# A nanobody against uracil phosphoribosyltransferase

We begin with a nanobody that has no settled way of sitting on its target, the uracil phosphoribosyltransferase of Aeropyrum pernix. Every structure and binding effect we discuss is computed, and none is measured.

The target: MVAAVRVIGGETPLARYVLKVLRDRTTGFPEFRRYVRIAGSILAVYIAGELGWVEEEVETPLGAKAKELAPAGPVYLVGILGASLPMVEGFASMMPEARIALVAARRVEEPGRLKIEVYYSRLPRMFDGPAVVLDPMLATGKTVAEAVRLARDRGASKVVIGSIIASRQGVEYISSLYGDTPIYTLALDPELDENYFIVPGLGDAGDRALGVEP

The starting nanobody: EVQLLESGGGEVQPGGSLRLSCAASGFTFSSYRISWYRQAPGKQREWVSTITSGGSTDYAESVKGRFTISRDNAKNTLYLQMSSLRAEDTAVYYCARTYTWEETYEGKTTEWETYDYWGQGTLVTVKP

A model of the two together, with the target as the first chain:
Amino acid sequence: MVAAVRVIGGETPLARYVLKVLRDRTTGFPEFRRYVRIAGSILAVYIAGELGWVEEEVETPLGAKAKELAPAGPVYLVGILGASLPMVEGFASMMPEARIALVAARRVEEPGRLKIEVYYSRLPRMFDGPAVVLDPMLATGKTVAEAVRLARDRGASKVVIGSIIASRQGVEYISSLYGDTPIYTLALDPELDENYFIVPGLGDAGDRALGVEP
Amino acid sequence: EVQLLESGGGEVQPGGSLRLSCAASGFTFSSYRISWYRQAPGKQREWVSTITSGGSTDYAESVKGRFTISRDNAKNTLYLQMSSLRAEDTAVYYCARTYTWEETYEGKTTEWETYDYWGQGTLVTVKP
């Protein structure tokens, strides 16, 4: 089973404009952070189609009735701490009733392998609605995979991944574990470097968003 | 507009029974977990019972075996059937749209519940 990948840069020029700003080495941290937030809002527009909706009737100030849509139930955003913070805020600005869960992970060295440990989480006991896992950079996919596992283990029947840039390797990794989990990303880049940065990518999203330039 | 309207409170003798209702509107009731809380005079509000969207139930130890939570999704109504009532059950009872969170740090877990909407409550008095 292969995870469905939707590359938003092929669907709207606004996504490519956001990517231009984020990829540009000269973009300073206030603007970088702003555009990470904008990327999160764009993702919400596209990921909304994966979420459940019901019709609701509303009355306008004219006294007329109209049928519109509302979320069918709770929606959860799972932010991977660091550079995802502005991205989560941007997404949430489009769906204000969404609940925000948090995951922080670190590398743990084991003989012969790289292991990711989730050392902090703030999660609902049960995901009684769809979960959107947000990480600006889907590089190796290991941290995102742990967040997906946590949501599924807590009952999420639907999990969707949102990223700004995904690597081909990261997509393949997610597909090997969670082939039914859709991936939405502004761009899909071909490679990781020896330090697991996405190439051409945008550098270190955390450093650039949080004002810690190397 | 989300609304939760409790009813069914009143006075009852010890050992008696009472059924509370909570009428919900303004949201897709069947998709949410709903809880009962209560607050005795001068005390903090305490959790009583929860029912999930899928129908799973849970109860505070103080009411387990005496209270039954249920929902009728067709009527957008939550119920609390109370039996074997005691003086310490005297409180204002609230229904609330709630969820449970867990925070885990370095393997240690803390749980809590939060709510985003709740009603005005209905008074239950169990006579001494």

Numbering runs sequentially along each chain, without an antibody scheme. Mutations are always in the binder, and each design is built from and compared with the best so far, our baseline.

## 1. Positions 100 and 103

In CDR3, the binder's long third loop, we change threonine 100 to glutamate and glutamate 103 to valine. Without a reliable pose, neither original residue has partners we can name.

The pair is predicted to be neutral, so the baseline stays. Moving a negative charge along the loop this way leaves the placement uncertain.

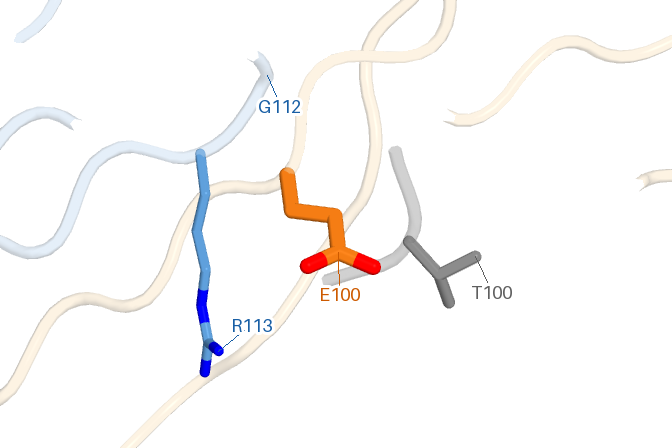
Threonine 100 to glutamate near target Gly112 and Arg113, with the old binder laid onto the new pose, the old side chain gray, the new one orange and the target blue. Throughout, dashed lines are the polar contacts of just the one model drawn; the text counts only contacts that most of the models share.

## 2. Positions 103 and 114

Now glutamate 103 to valine comes with threonine 114 to glutamate, further along CDR3. Again, the old contacts are unknown.

Computed binding goes down slightly, and we keep the start. No dependable pose emerges to tell us why.

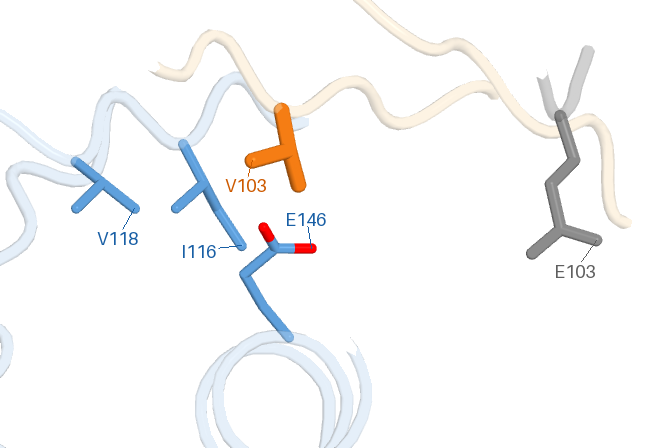
Glutamate 103 to valine near target Ile116, Val118 and Glu146, with the old binder overlaid on the new pose.

## 3. Positions 103, 110 and 114

This design repeats glutamate 103 to valine and threonine 114 to glutamate, and adds threonine 110 to isoleucine in the same unplaced loop.

Affinity is expected to stay about the same. The extra hydrophobic side chain does not settle the binder, and the baseline holds.

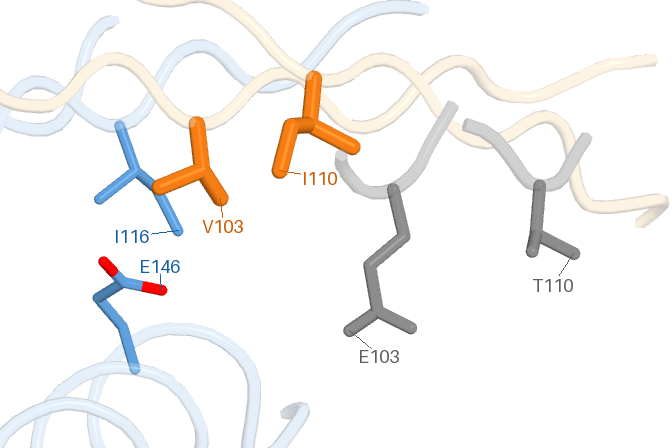
Glutamate 103 to valine and threonine 110 to isoleucine near target Ile116 and Glu146, with the old binder overlaid on the new pose.

## 4. Positions 114 and 115

Next we pair threonine 114 to glutamate with tyrosine 115 to phenylalanine, adding a charge and removing a ring hydroxyl. Neither old residue has an assigned partner.

The combination is predicted to be beneficial and becomes our baseline. We now have a pose to read, yet neither new residue touches the target consistently. The contacts do not explain the gain, and we cannot credit either mutation alone.

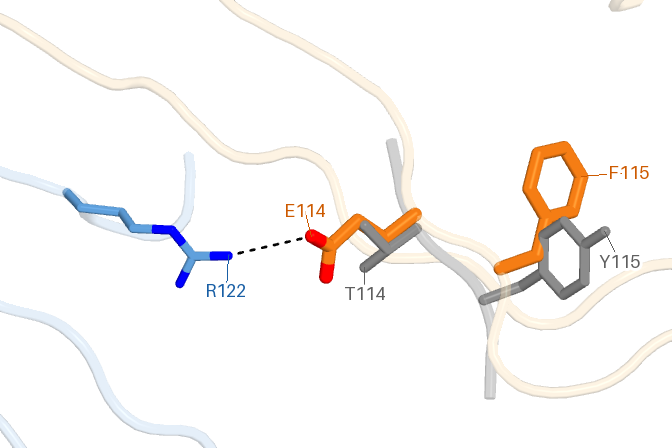
Threonine 114 to glutamate and tyrosine 115 to phenylalanine, with target Arg122.

## 5. Positions 100 and 115

Here we change threonine 100 to glutamate and return phenylalanine 115 to tyrosine. Binder Thr100 rests against target Arg125, their backbones hydrogen bonded, while binder Phe115 has no stable partner.

Computed binding goes up sharply, and both mutations are carried forward.

Glu100 preserves the threonine's contacts and adds a salt bridge to target Arg125. The restored Tyr115 makes no lasting contact. Elsewhere, binder Arg97 is no longer close to the similarly charged target Arg99. The likeliest explanation is that a charge pair reinforces an existing backbone contact, although this design does not separate the two mutations. Glu100 brings no gain alongside Val103 in design 1, so its value probably depends on the rest of the loop.

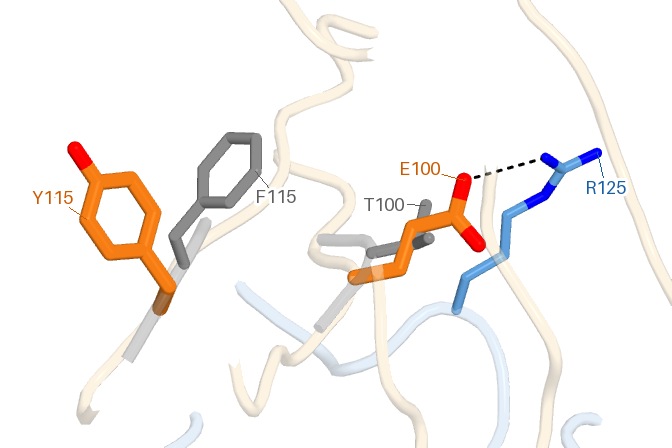
Threonine 100 to glutamate and phenylalanine 115 to tyrosine, with target Arg125.

## 6. Position 106

Consider glutamate 106 to tryptophan. This CDR3 glutamate has mixed surroundings on the target: a salt bridge with Arg106, a nearby negative charge on Glu117, and a backbone hydrogen bond with Tyr119.

By the score, the design is level with the baseline, which we retain.

The tryptophan keeps the backbone bond and lies against target Arg106 and Tyr119, while binder Tyr99 loses contact with target Pro74. New packing and relief from repulsion may roughly repay the lost salt bridge.

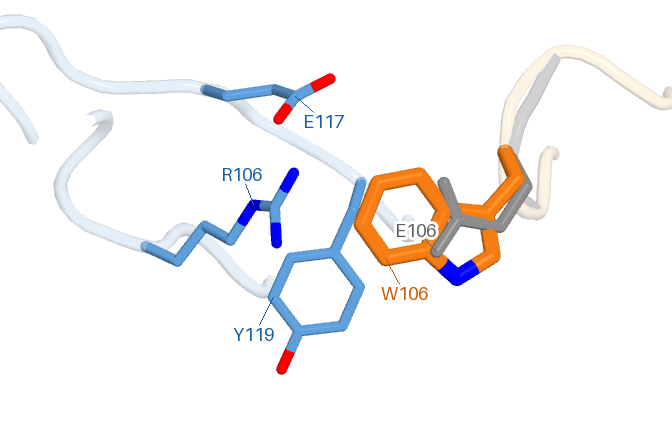
Glutamate 106 to tryptophan, with target Arg106, Glu117 and Tyr119.

## 7. Positions 5, 60 and 128

Turning to the framework, we change leucine 5 to valine, alanine 60 to asparagine and proline 128 to serine. None of the old residues engages the target steadily.

The predicted effect is neutral, and nothing is carried forward. Their replacements also stay out of the interface, which fits that result.

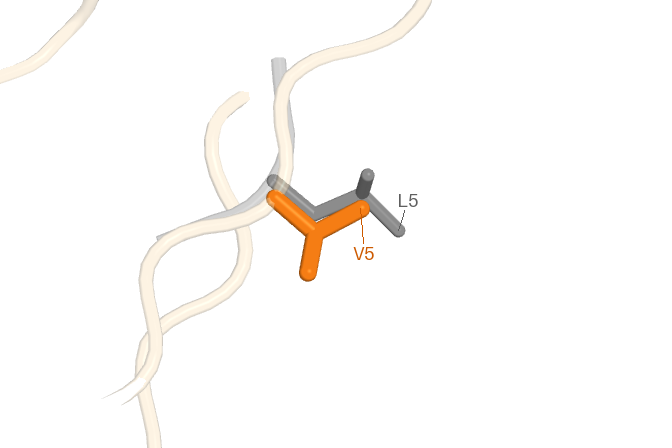
Leucine 5 to valine, with no target residue near enough to draw.

## 8. Positions 11, 60 and 66

Another framework set changes glutamate 11 to leucine, alanine 60 to asparagine and arginine 66 to leucine, all at sites without regular target contact.

Computed binding hardly moves, so the baseline stands. The new residues find no partners. In CDR3, Glu102 gains packing against target Arg154 and Glu103 a salt bridge to target Arg122, a reminder that added contacts need not improve a design.

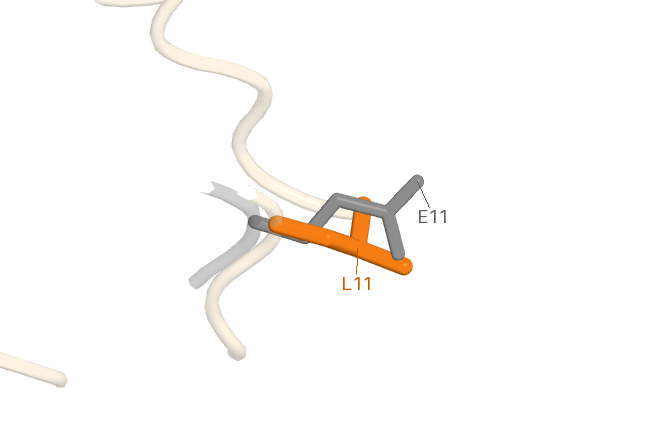
Glutamate 11 to leucine, with no target residue within drawing range.

## 9. Position 45

Now comes a single framework mutation, arginine 45 to leucine. The arginine has no persistent contact with the target.

This change is expected to enhance affinity, and it joins the baseline.

The credit belongs to Leu45, but it has no persistent contact either, so the interface offers no explanation. This position lies on the face that meets a light chain in conventional antibodies, where leucine is usual. It might help support the long CDR3, though that is conjecture.

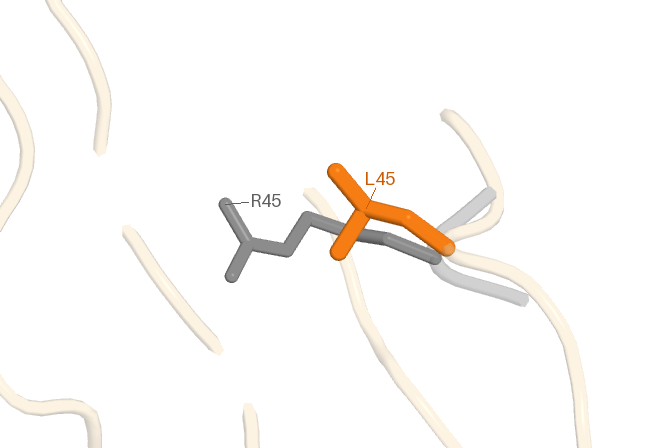
Arginine 45 to leucine, with no target residue close enough to show.

## 10. Position 61

We next change glutamate 61 to proline, at a framework site outside the interface.

The mutation is predicted to be neutral and is left behind. The proline also stays clear of the target. Binder Thr28 gains a hydrogen bond to the backbone of target Ala72, while packing is lost between binder Tyr99 and target Tyr76, and from binder Glu102 and Glu111 to target Arg125. These shifts apparently balance or matter little.

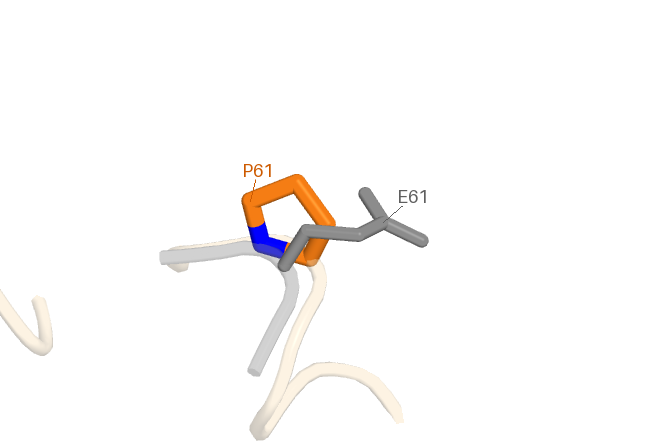
Glutamate 61 to proline, with no target residue near enough to appear.

## 11. Positions 45, 103 and 113

This design returns leucine 45 to arginine and changes glutamate 103 to valine and glutamate 113 to lysine. Only Glu103 has a regular partner, target Tyr120, which it touches and hydrogen bonds.

The result is inferior by the score, and we keep the baseline.

Val103 contacts target Tyr120 and Arg122 but loses the hydrogen bond, and Lys113 brings positive charge near target Arg125. Other contacts rearrange: binder Arg33 gains a salt bridge to target Asp128, for instance, while binder Arg97 approaches target Arg99. Repulsion and the lost bond plausibly contribute, but undoing the favorable leucine could itself account for the decline.

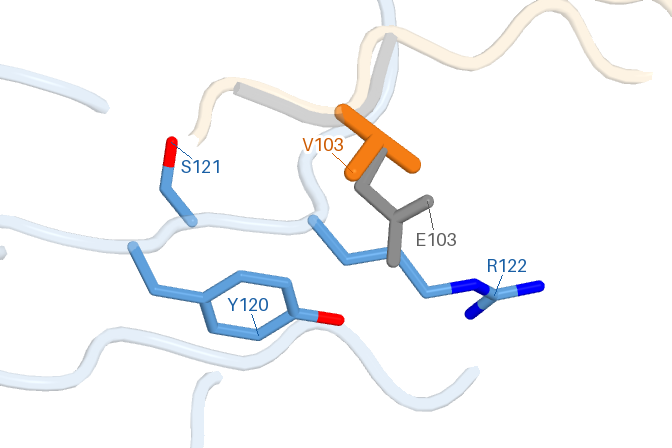
Glutamate 103 to valine, with target Tyr120, Ser121 and Arg122.

## 12. Positions 83 and 128

Back in the framework, we change serine 83 to asparagine and proline 128 to serine. Neither original holds a target contact.

Expected affinity is essentially unchanged, and so is our baseline. The replacements remain unengaged. Binder Arg97 nears target Arg99, and binder Thr28 and Glu102 lose some packing, with no evident cost.

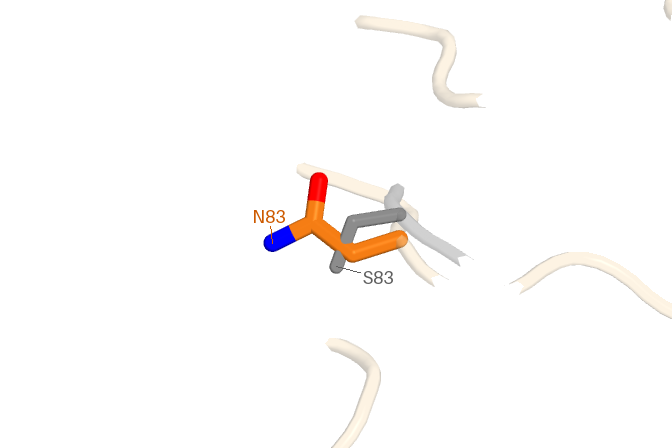
Serine 83 to asparagine, with no target residue close enough to draw.

## 13. Position 33

In CDR1, we change arginine 33 to tyrosine. The arginine only grazes target Asp128.

This mutation is predicted to be strongly deleterious, and Arg33 stays. With tyrosine, the binder can no longer be placed reliably. So faint a contact hardly explains so large a loss. Perhaps the arginine attracts the aspartate at a distance, or organizes the binder's acidic CDR3 in a way a neutral ring cannot.

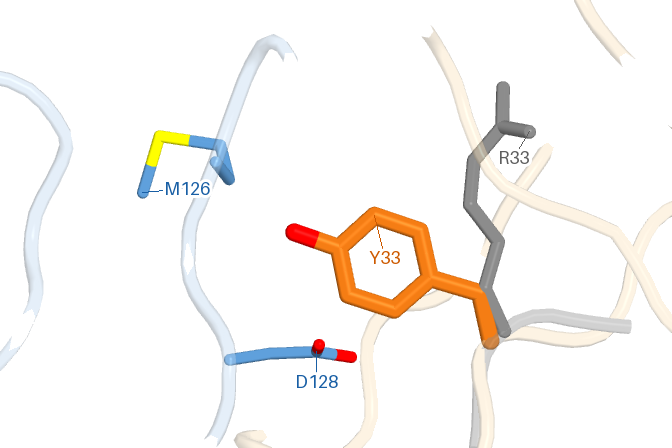
Arginine 33 to tyrosine, with target Met126 and Asp128.

## 14. Positions 60 and 128

Here alanine 60 to asparagine accompanies proline 128 to serine. Both framework sites lack stable target partners.

Computed binding goes down, and neither mutation is kept.

The new residues still lack partners, but among several shifts, binder Glu100 loses its salt bridge to target Arg125 and binder Arg97 nears target Arg99. An indirect effect is possible. However, both mutations appear in the neutral design 7, on an earlier baseline, so the cause remains uncertain.

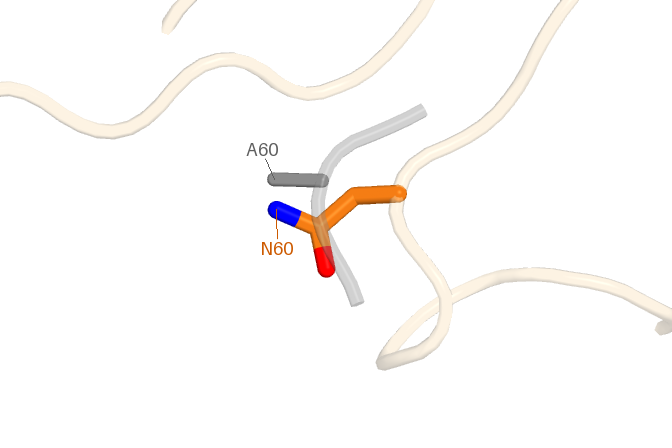
Alanine 60 to asparagine, with no target residue within drawing range.

## The best design and what the target wants

Design 9 is best overall, far superior to the start by the score. It carries arginine 45 to leucine, threonine 100 to glutamate and threonine 114 to glutamate.

Its sequence: EVQLLESGGGEVQPGGSLRLSCAASGFTFSSYRISWYRQAPGKQLEWVSTITSGGSTDYAESVKGRFTISRDNAKNTLYLQMSSLRAEDTAVYYCARTYEWEETYEGKTTEWEEYDYWGQGTLVTVKP

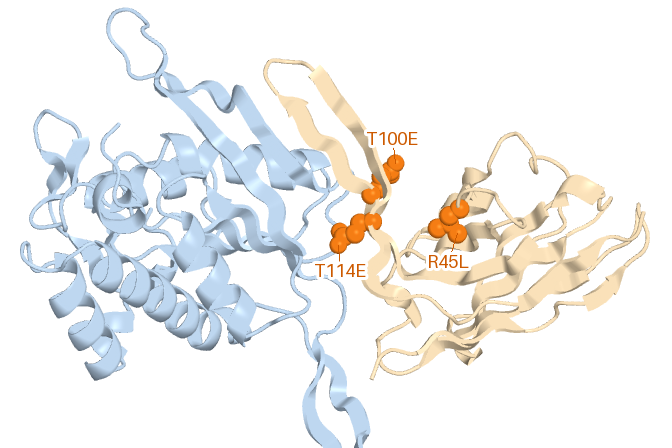
The whole final complex, with the target pale blue, the binder pale orange and the side chains that differ from the start as orange spheres.

The modelled interface is only moderately confident. Within that limit, the predictions favor a CDR3 that runs alongside a target strand, with binder positions 100, 102, 104 and 106 bonding backbone to backbone with target Arg125, Leu123, Ser121 and Tyr119.

They also favor acidic side chains against this arginine-rich surface. Binder Glu100, Glu102 and Glu111 pair with target Arg125, and Glu102 also reaches target Arg154. In the final model, binder Glu114 and Asp116 pair with target Arg99. Aromatic residues supply packing, though these ones are untested by mutation: binder Trp101 lies across target residues 99 to 101 and 122 to 124, binder Tyr32 and Tyr99 meet target Pro74, and binder Tyr105 meets target Tyr120. Binder position 106 accepts either glutamate or tryptophan.

Finally, the predictions favor keeping the binder's Arg33 and Leu45, despite their scant or absent contacts. They argue against tyrosine at position 33 and, more tentatively, against adding positive charge near target Arg125 or disturbing its salt bridge with binder Glu100.